# Reshaping a minibinder against YgiN, swap by swap

The target was the quinol monooxygenase YgiN.

Target sequence: MSEIIEWVLEMDVRDGQGDNVQPLLEEMVQAAEADEPRTLHCEFYMSDDRRTCTVLERYADNAAVMAHFAQFGGRFADRFTELFMPVRLTVYGPATAAVMSVLAGYGGVRLDRVAGFHR

Starting minibinder, 68 residues: MEISDEELDEIIEKYPDEFQEFGDFFKDPKNQKYFFGPGMSAEEAEKEMRDFFKTVLKLVKIFAKKNQ

Predicted complex (target, then binder):
């Protein structure tokens, strides 16, 4: 069975914060790429009108998620929540109750993989 | 956001399985990269673990507040 944890977080950009988005996202991506080798994907996408942002994240396993929580929580969480309002969080794979307890405030809903593969 | 040691202790008692998993993550040598230096005392290690727990709780509180 795959140990991979993925999630899709859909967010609105808070009023007046548009100019602050790109600098924060670049810092977060650079930090994860440099310091979280088991964070396999972290990709932010903006709508055409720049009012919504969706992030796709993939982790090797639950331990990789916790490493991300340590860095994100210590460095980025306050700024992140000033910029974004969560709309929907969907979590895919065998995230533990501990991981889901962190994500629960954003309304995280976890789904099992019932078929598929990764390359 | 500031979480007291007393608040942390109360929450750990309410969610023992979750904090066991957080603790197991913290104690695994593969995950202790920049949290521990060579020759770290038991007191220093306890402080770092509690700081990690407070970071996790900060995320829980921030996420809960923003979802409303």
């Amino acid at each position: 069975m795959s140990e991979i944890i993925e999630w899709v977080l859909e967010m609105d950009v808070r009023d007046g914060q548009g100019d602050n988005v790109q600098p924060l996202l670049e810092e977060m991506v650079q930090a994860a790429e440099a310091d979280e080798p088991r964070t396999l994907h972290c990709e932010f996408y903006m709508s055409d009108d720049r009012r919504t942002c969706t992030v796709l994240e993939r982790y090797a396993d639950n331990a990789a998620v916790m490493a991300h929580f340590a860095q994100f929580g210590g460095r980025f969480a306050d700024r992140f929540t000033e910029l974004f309002m969560p709309v929907r969080l969907t979590v895919y794979g065998p995230a533990t109750a501990a991981v889901m307890s962190v994500l629960a405030g954003y309304g995280g809903v976890r789904l099992d993989r019932v078929a598929g593969f990764h390359r | 956001m500031e979480i007291s040691d007393e608040e942390l202790d109360e929450i750990i008692e309410k969610y023992p399985d979750e904090f066991q998993e957080f603790g197991d993550f913290f104690k695994d040598p593969k995950n202790q990269k920049y949290f521990f230096g060579p020759g770290m005392s038991a007191e220093e290690a306890e402080k770092e673990m509690r700081d990690f727990f407070k970071t996790v709780l900060k995320l829980v509180k921030i996420f809960a507040k923003k979802n409303q």

Every structure and outcome here reflects how a prediction model saw the interface, and none was measured in a lab.

## 1. F22A

We begin with F22A, in the binder's second helix, which was predicted to weaken binding. The swap cut an aromatic ring back to a methyl group and may have removed useful nonpolar surface. Neither design could be placed on the target reliably, though, so no lost contact could be identified. The starting sequence remained the reference, our name for the best design so far.

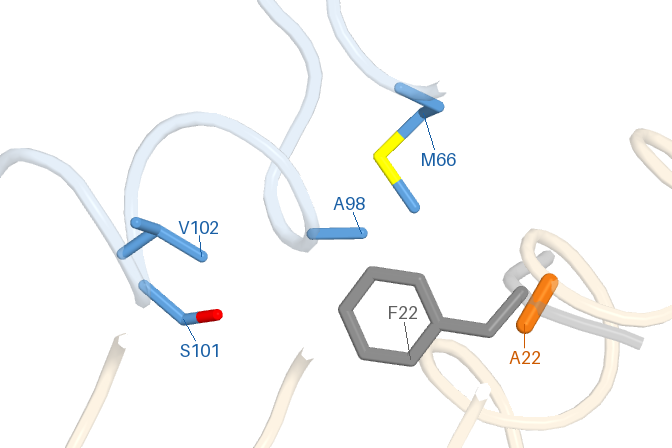
F22A, with the old side chain in gray, the new one in orange, and target residues M66, A98, S101 and V102 in blue. In every panel, a dashed line is a polar contact in that particular model; some don't hold up in repeat predictions, and the text doesn't count them.

## 2. L59V/A64G

In the fourth helix, L59V/A64G was also predicted to weaken binding. Valine has less reach than leucine, and both new residues are poorer helix formers than those they replaced. Either could have mattered, but the binder's placement was still uncertain and the swaps came together. Neither was kept.

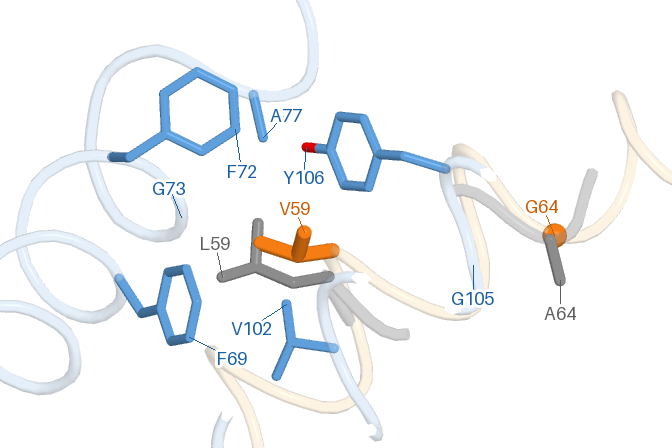
L59V/A64G with target residues F69, F72, G73, A77, V102, G105 and Y106.

## 3. F25E/K66R

With F25E/K66R, predicted binding stayed about the same. One swap put an acid in place of a ring in the second helix, while the other preserved a positive charge in the binder's tail. Without a dependable pose, there was no telling whether both were neutral or their effects cancelled. The reference stood.

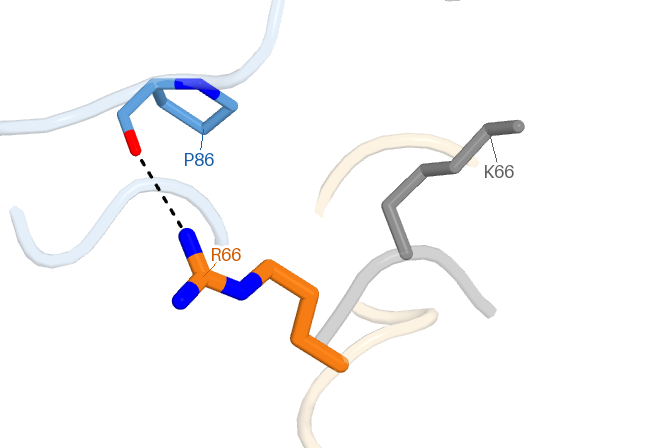
K66R near target residue P86, with the old binder superimposed on the new pose.

## 4. F63L

Weaker binding was predicted for F63L, in the fourth helix. Leucine kept the position hydrophobic but gave up the broad, flat ring, which suggested that size or shape mattered here. The complex remained too uncertain to check that idea, and the swap was dropped.

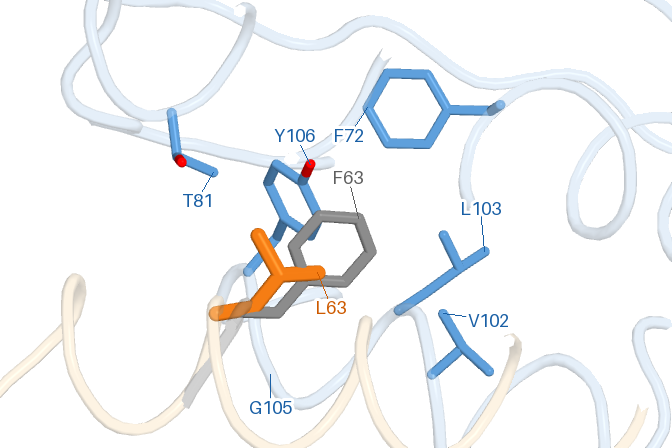
F63L among target residues F72, T81, V102, L103, G105 and Y106.

## 5. F63S

At the same position, F63S was predicted to weaken binding as well. Serine is small and polar, with little to offer a nonpolar partner. There were again no trustworthy contacts to read, but phenylalanine had now fared better than two quite different replacements, and it stayed.

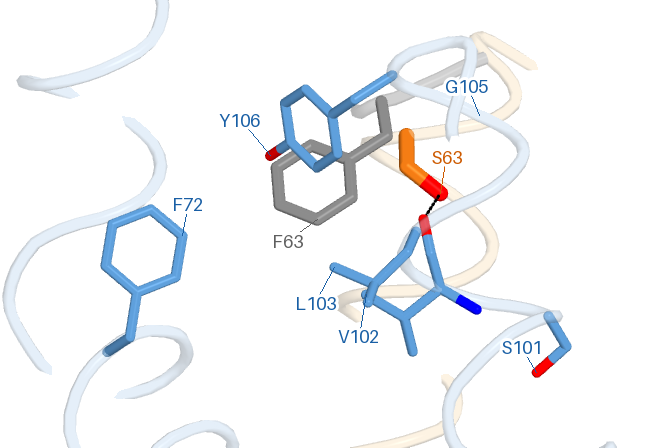
F63S with target residues F72, S101, V102, L103, G105 and Y106.

## 6. V60I/I62L

The fourth-helix pair V60I/I62L was predicted to strengthen binding, and for the first time the reference gave way to a design with a well-defined pose. The binder's I60 lay against target V102, and its L62 rested on target A77 and D78.

Notice how modest the chemistry was. Isoleucine added a carbon at position 60, while leucine moved the branch at position 62 away from the backbone, which generally suits a helix. Better reach and a steadier helix were both plausible, though neither swap could be credited alone. Both were carried forward.

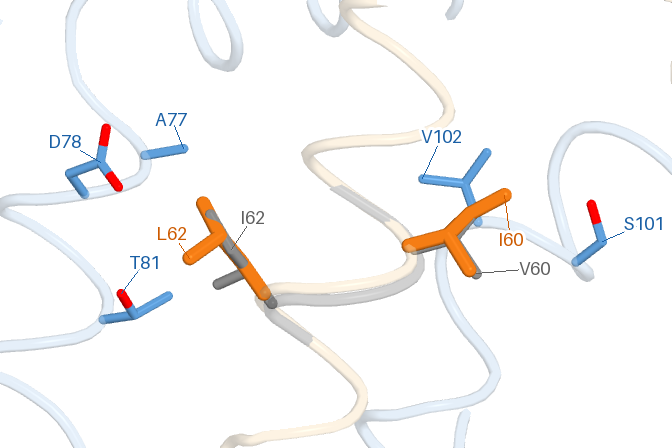
V60I/I62L beside target residues A77, D78, T81, S101 and V102.

## 7. E18I

E18I, in the second helix, left predicted binding essentially unchanged. The glutamate had only grazed target S101, and the isoleucine just brushed target A98 and S101. Elsewhere, binder Y34 picked up a contact with target P37. The new side chain apparently buried too little surface to help in this setting, and it was not adopted.

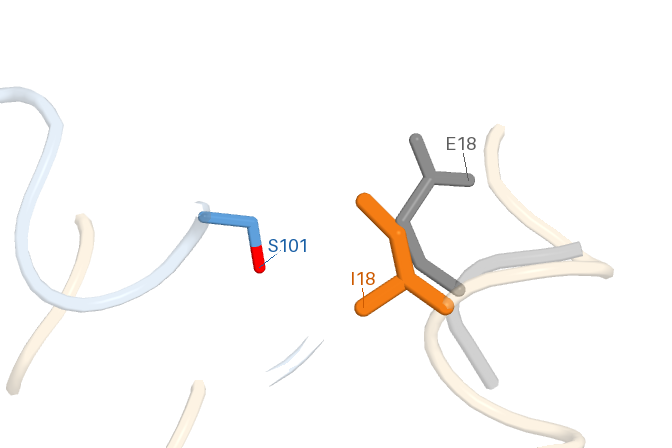
E18I next to target residue S101.

## 8. F25E

On its own, F25E was predicted to strengthen binding, and it entered the reference. The phenylalanine had leaned on target A63 and M66. The glutamate lay along target N62 and M66 and formed a hydrogen bond to the backbone of A63. Nearby, binder D28 met target A63, binder K30 met target R38, and binder N31 hydrogen-bonded to that same arginine.

These added contacts may have accounted for the gain. Recall that the same swap had made no net difference in variant 3, where it came with K66R and the fourth helix was unchanged. Its value seemed to depend on the surrounding sequence.

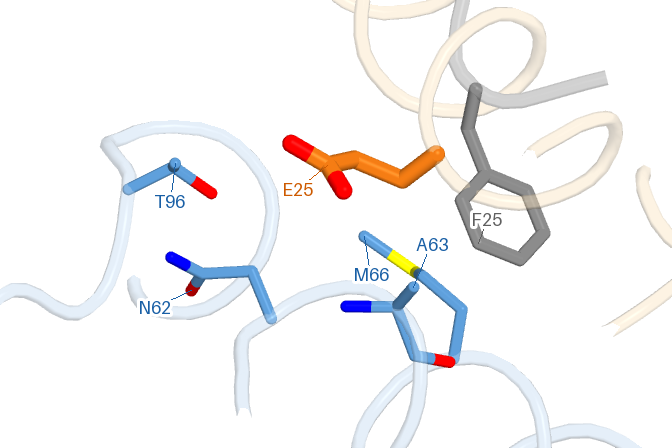
F25E with target residues N62, A63, M66 and T96.

## 9. F52L/T55I

F52L/T55I, both in the fourth helix, was predicted to weaken binding sharply. Binder F52 had spanned target M66 and A70, whereas leucine reached only A70. At position 55, isoleucine kept threonine's contacts with target A70 and G73.

The second helix felt the change too. Binder E21 and F22 lost their packing against target A98 and V102, respectively, and binder E25 moved its hydrogen bond from target A63 to T96. Although binder F26 gained target M66, the smaller residue at 52 may have unsettled how the helices sat together. The pair was discarded.

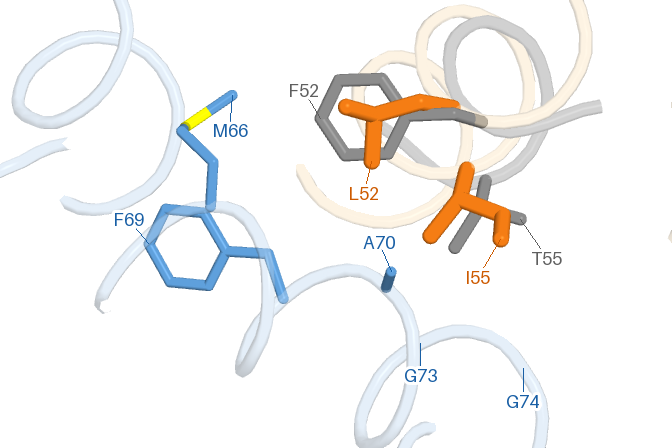
F52L/T55I facing target residues M66, F69, A70, G73 and G74.

## 10. E25I/K33P

Predicted binding held roughly level with E25I/K33P. Isoleucine touched target A63 and M66 but could not make glutamate's hydrogen bond, and position 33, in the third helix, had no lasting target contact before or after. Binder F22, F26 and Y34 gained target V99, M66 and R38, respectively, while binder D28 left target A63 and binder K30 left target R38. Gains and losses may have balanced, and the reference was retained.

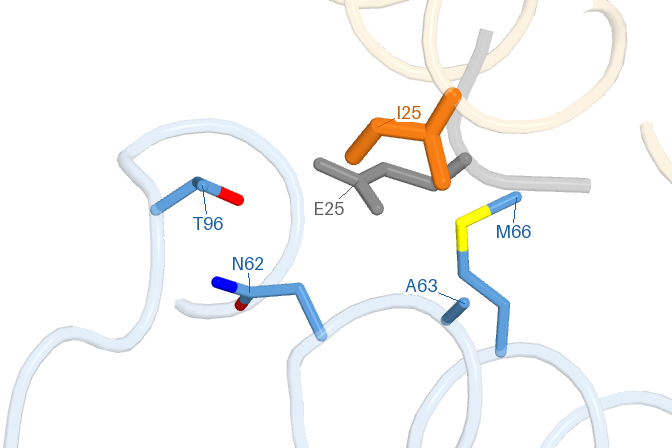
E25I alongside target residues N62, A63, M66 and T96.

## 11. E21L/F22L

The neighbouring second-helix swaps E21L/F22L were predicted to weaken binding. Binder E21 had nestled against target T96 and A98, hydrogen-bonding to the threonine and to the alanine's backbone. Leucine, with no polar group on its side chain, held on to neither. Binder F22 had covered target M66, A98 and V102, but its replacement merely skimmed M66 and A98. Either loss could have explained the result, and both original residues stayed.

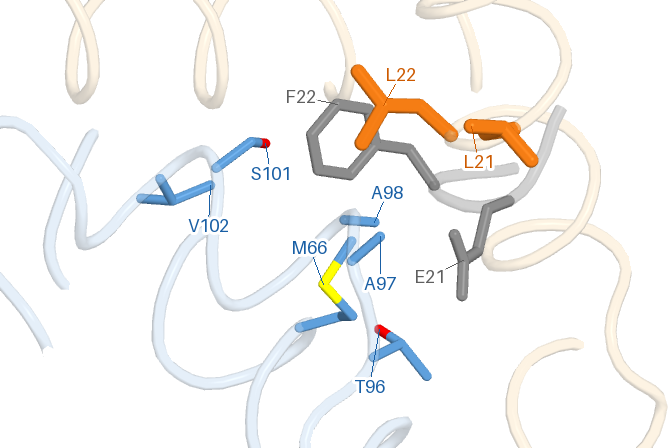
E21L/F22L with target residues M66, T96, A97, A98, S101 and V102.

## 12. E25T/F52L

E25T/F52L was predicted to weaken binding greatly, and the binder no longer had a reliable placement. In the reference, both E25 and F52 had touched target M66, so shortening them together may have stripped support from that patch. F52L had now appeared in two large setbacks, which made it a suspect, although neither variant isolated it. Nothing was carried forward.

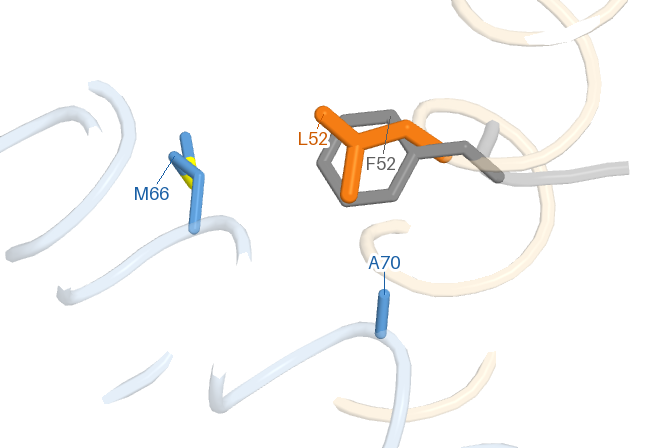
F52L near target residues M66 and A70.

## 13. K58A/L59I

Much weaker binding was also predicted for K58A/L59I, in the fourth helix. Binder K58 had made a salt bridge with target D78 and a hydrogen bond to the backbone of target G73, neither possible for alanine's methyl group. Binder L59 had fitted against target F69, F72, G73 and V102, where isoleucine's different branching might have been awkward. The variant's pose was too uncertain to separate these explanations, and the reference was kept.

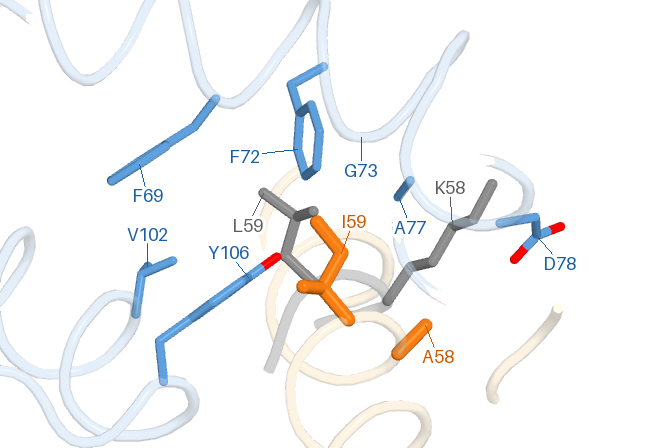
K58A/L59I with target residues F69, F72, G73, A77, D78, V102 and Y106.

## 14. I11V/E25M

I11V/E25M was predicted to strengthen binding and became the reference. Position 11, in the first helix, made no consistent target contact in either form. Methionine at 25 lay against target N62 and M66 without glutamate's hydrogen bond. Binder F22, F26 and Y34 gained target V99, M66 and R38, respectively. Binder D28 lost target A63, and binder K30 moved away from the like charge of target R38.

A flexible, nonpolar side chain plausibly suited the surface around target M66. But we saw those same surrounding shifts in variant 10 with no benefit, so the contacts did not fully explain the gain, and I11V may have contributed.

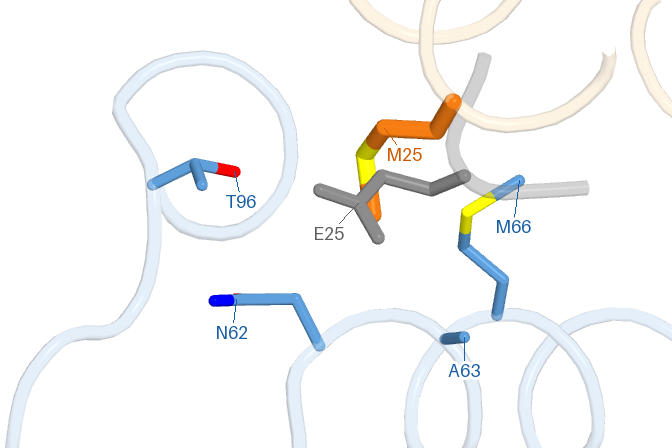
E25M beside target residues N62, A63, M66 and T96.

## 15. Y34F/L62H

Y34F/L62H, spanning the third and fourth helices, was predicted to weaken binding severely. Locally, little looked amiss. Binder F34 still met target R38, and H62 kept leucine's contacts with target A77 and D78 while adding T81 and a hydrogen bond to D78. Binder F35 also gained target A67.

Farther away, however, binder E21 and K58 lost their hydrogen bonds to the target backbone, and binder F22 lost target V99. Perhaps accommodating histidine displaced the binder, though the missing tyrosine hydroxyl could also have mattered. A new hydrogen bond was no guarantee of improvement, and both swaps were dropped.

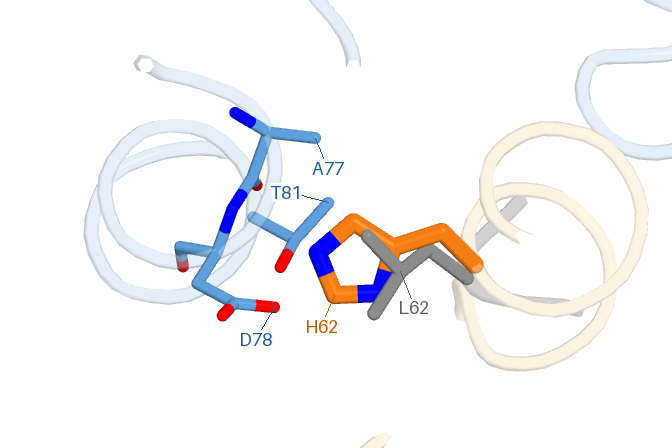
L62H with target residues A77, D78 and T81.

## 16. F63Y

Adding a hydroxyl through F63Y was predicted to weaken binding. Binder F63 had sat among target F72, T81, V102, L103, G105 and Y106. Tyrosine retained only V102, G105 and Y106, and binder K66 lost its hydrogen bond to the backbone of target G105. Together with the earlier leucine and serine variants, this suggested a largely nonpolar pocket that preferred a full ring without a polar tip. Phenylalanine remained.

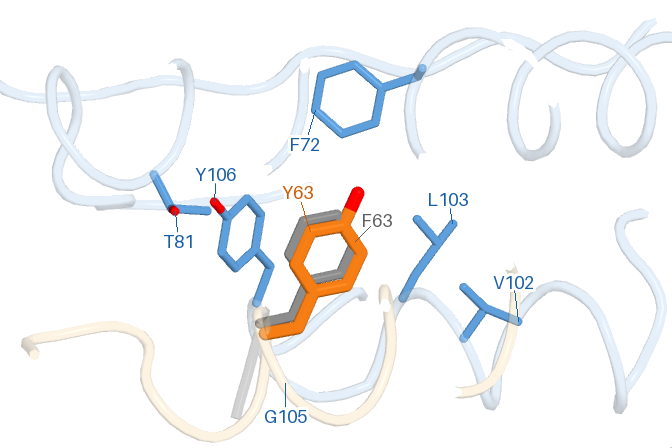
F63Y among target residues F72, T81, V102, L103, G105 and Y106.

## 17. E18I

E18I came up again, and this time it was predicted to strengthen binding. Where glutamate had made only glancing contact with target A98 and S101, isoleucine now settled against both, and binder M25 extended to target A63.

Why the difference from variant 7? The reference had since acquired V11 and M25, which may have positioned the second helix so that a hydrophobic residue at 18 could reach the surface. The swap joined the reference.

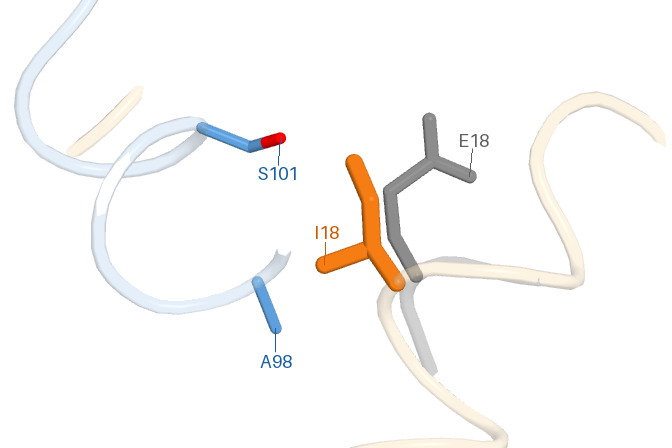
E18I next to target residues A98 and S101.

## 18. Y34F/L59G

For Y34F/L59G, the prediction was a steep weakening of binding, with no dependable pose. Binder Y34 had rested on target R38, and binder L59 on target F69, F72, G73 and V102. Glycine removed that leucine's side chain and probably loosened the helix, making it the natural suspect. Still, Y34F had also been part of an earlier large setback and could not be cleared. Neither swap was kept.

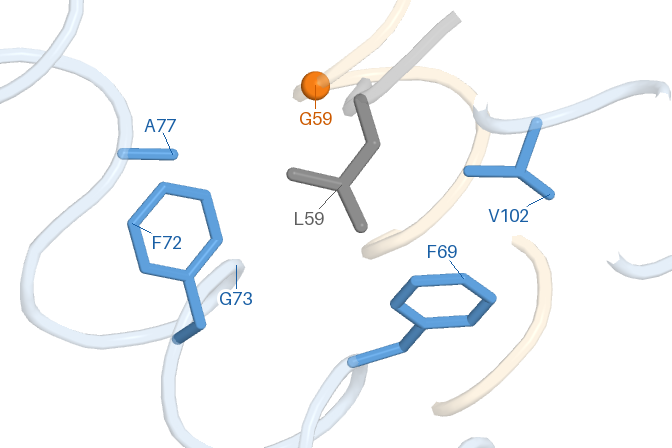
L59G with target residues F69, F72, G73, A77 and V102, the variant superimposed on the earlier design's pose.

## 19. A64S

A64S, near the end of the fourth helix, made no appreciable difference to predicted binding. Alanine and serine both had only marginal contact with target G105, consistent with a position at the rim of the interface. Binder F63 lost target L103, and binder Q68 lost a backbone hydrogen bond to target R14, at no evident cost. The reference kept its alanine.

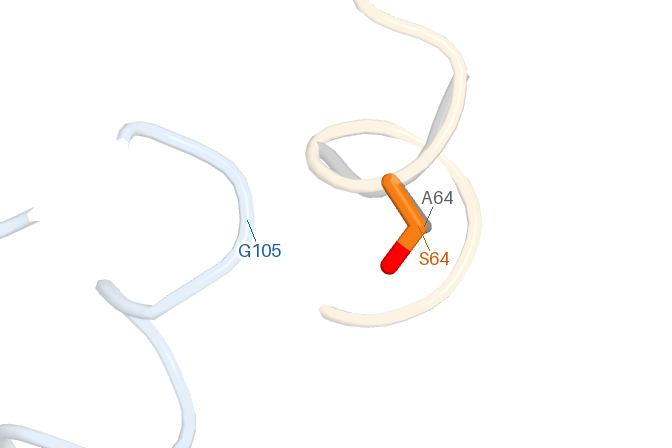
A64S beside target residue G105.

## What this target wants from a binder

The best design overall was variant 17, which differed from the start by I11V/E18I/F25M/V60I/I62L. It was predicted to bind far more strongly, through a confidently modelled interface.

Final sequence: MEISDEELDEVIEKYPDIFQEFGDMFKDPKNQKYFFGPGMSAEEAEKEMRDFFKTVLKLIKLFAKKNQ

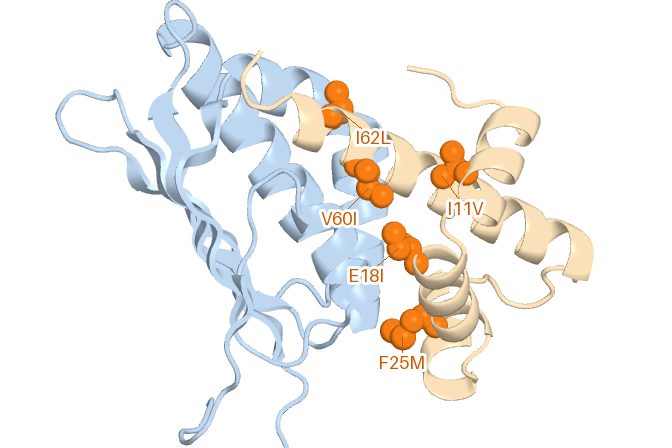
The whole final complex, with the target in pale blue, the binder in pale orange, and side chains that differ from the start as orange spheres.

So what should we take away? The predictions favored a largely hydrophobic face built from the binder's second and fourth helices. On the fourth, the clearest preference was phenylalanine at 63, in the pocket around target F72, V102 and Y106. They also appeared to favor an aromatic ring at 52 over target M66 and A70, leucine at 59 against target F69 and F72, and the aliphatic pair I60 and L62, though that evidence came from paired swaps.

On the second helix, they favored phenylalanine at 22, bridging target M66 and V102, and isoleucine at 18 once it could reach target A98 and S101. Position 25 accepted varied chemistry, with methionine in the best design. Polar anchors bordered this face: binder E21 hydrogen-bonded to target T96 and A98, and binder K58 and K30 formed salt bridges with target D78 and E3, respectively.

The predictions disfavored variants that shrank the central hydrophobic side chains, put polar groups at binder positions 62 or 63, or removed the anchors at 21 or 58. They also gave reason to revisit a neutral swap after the surrounding sequence had changed.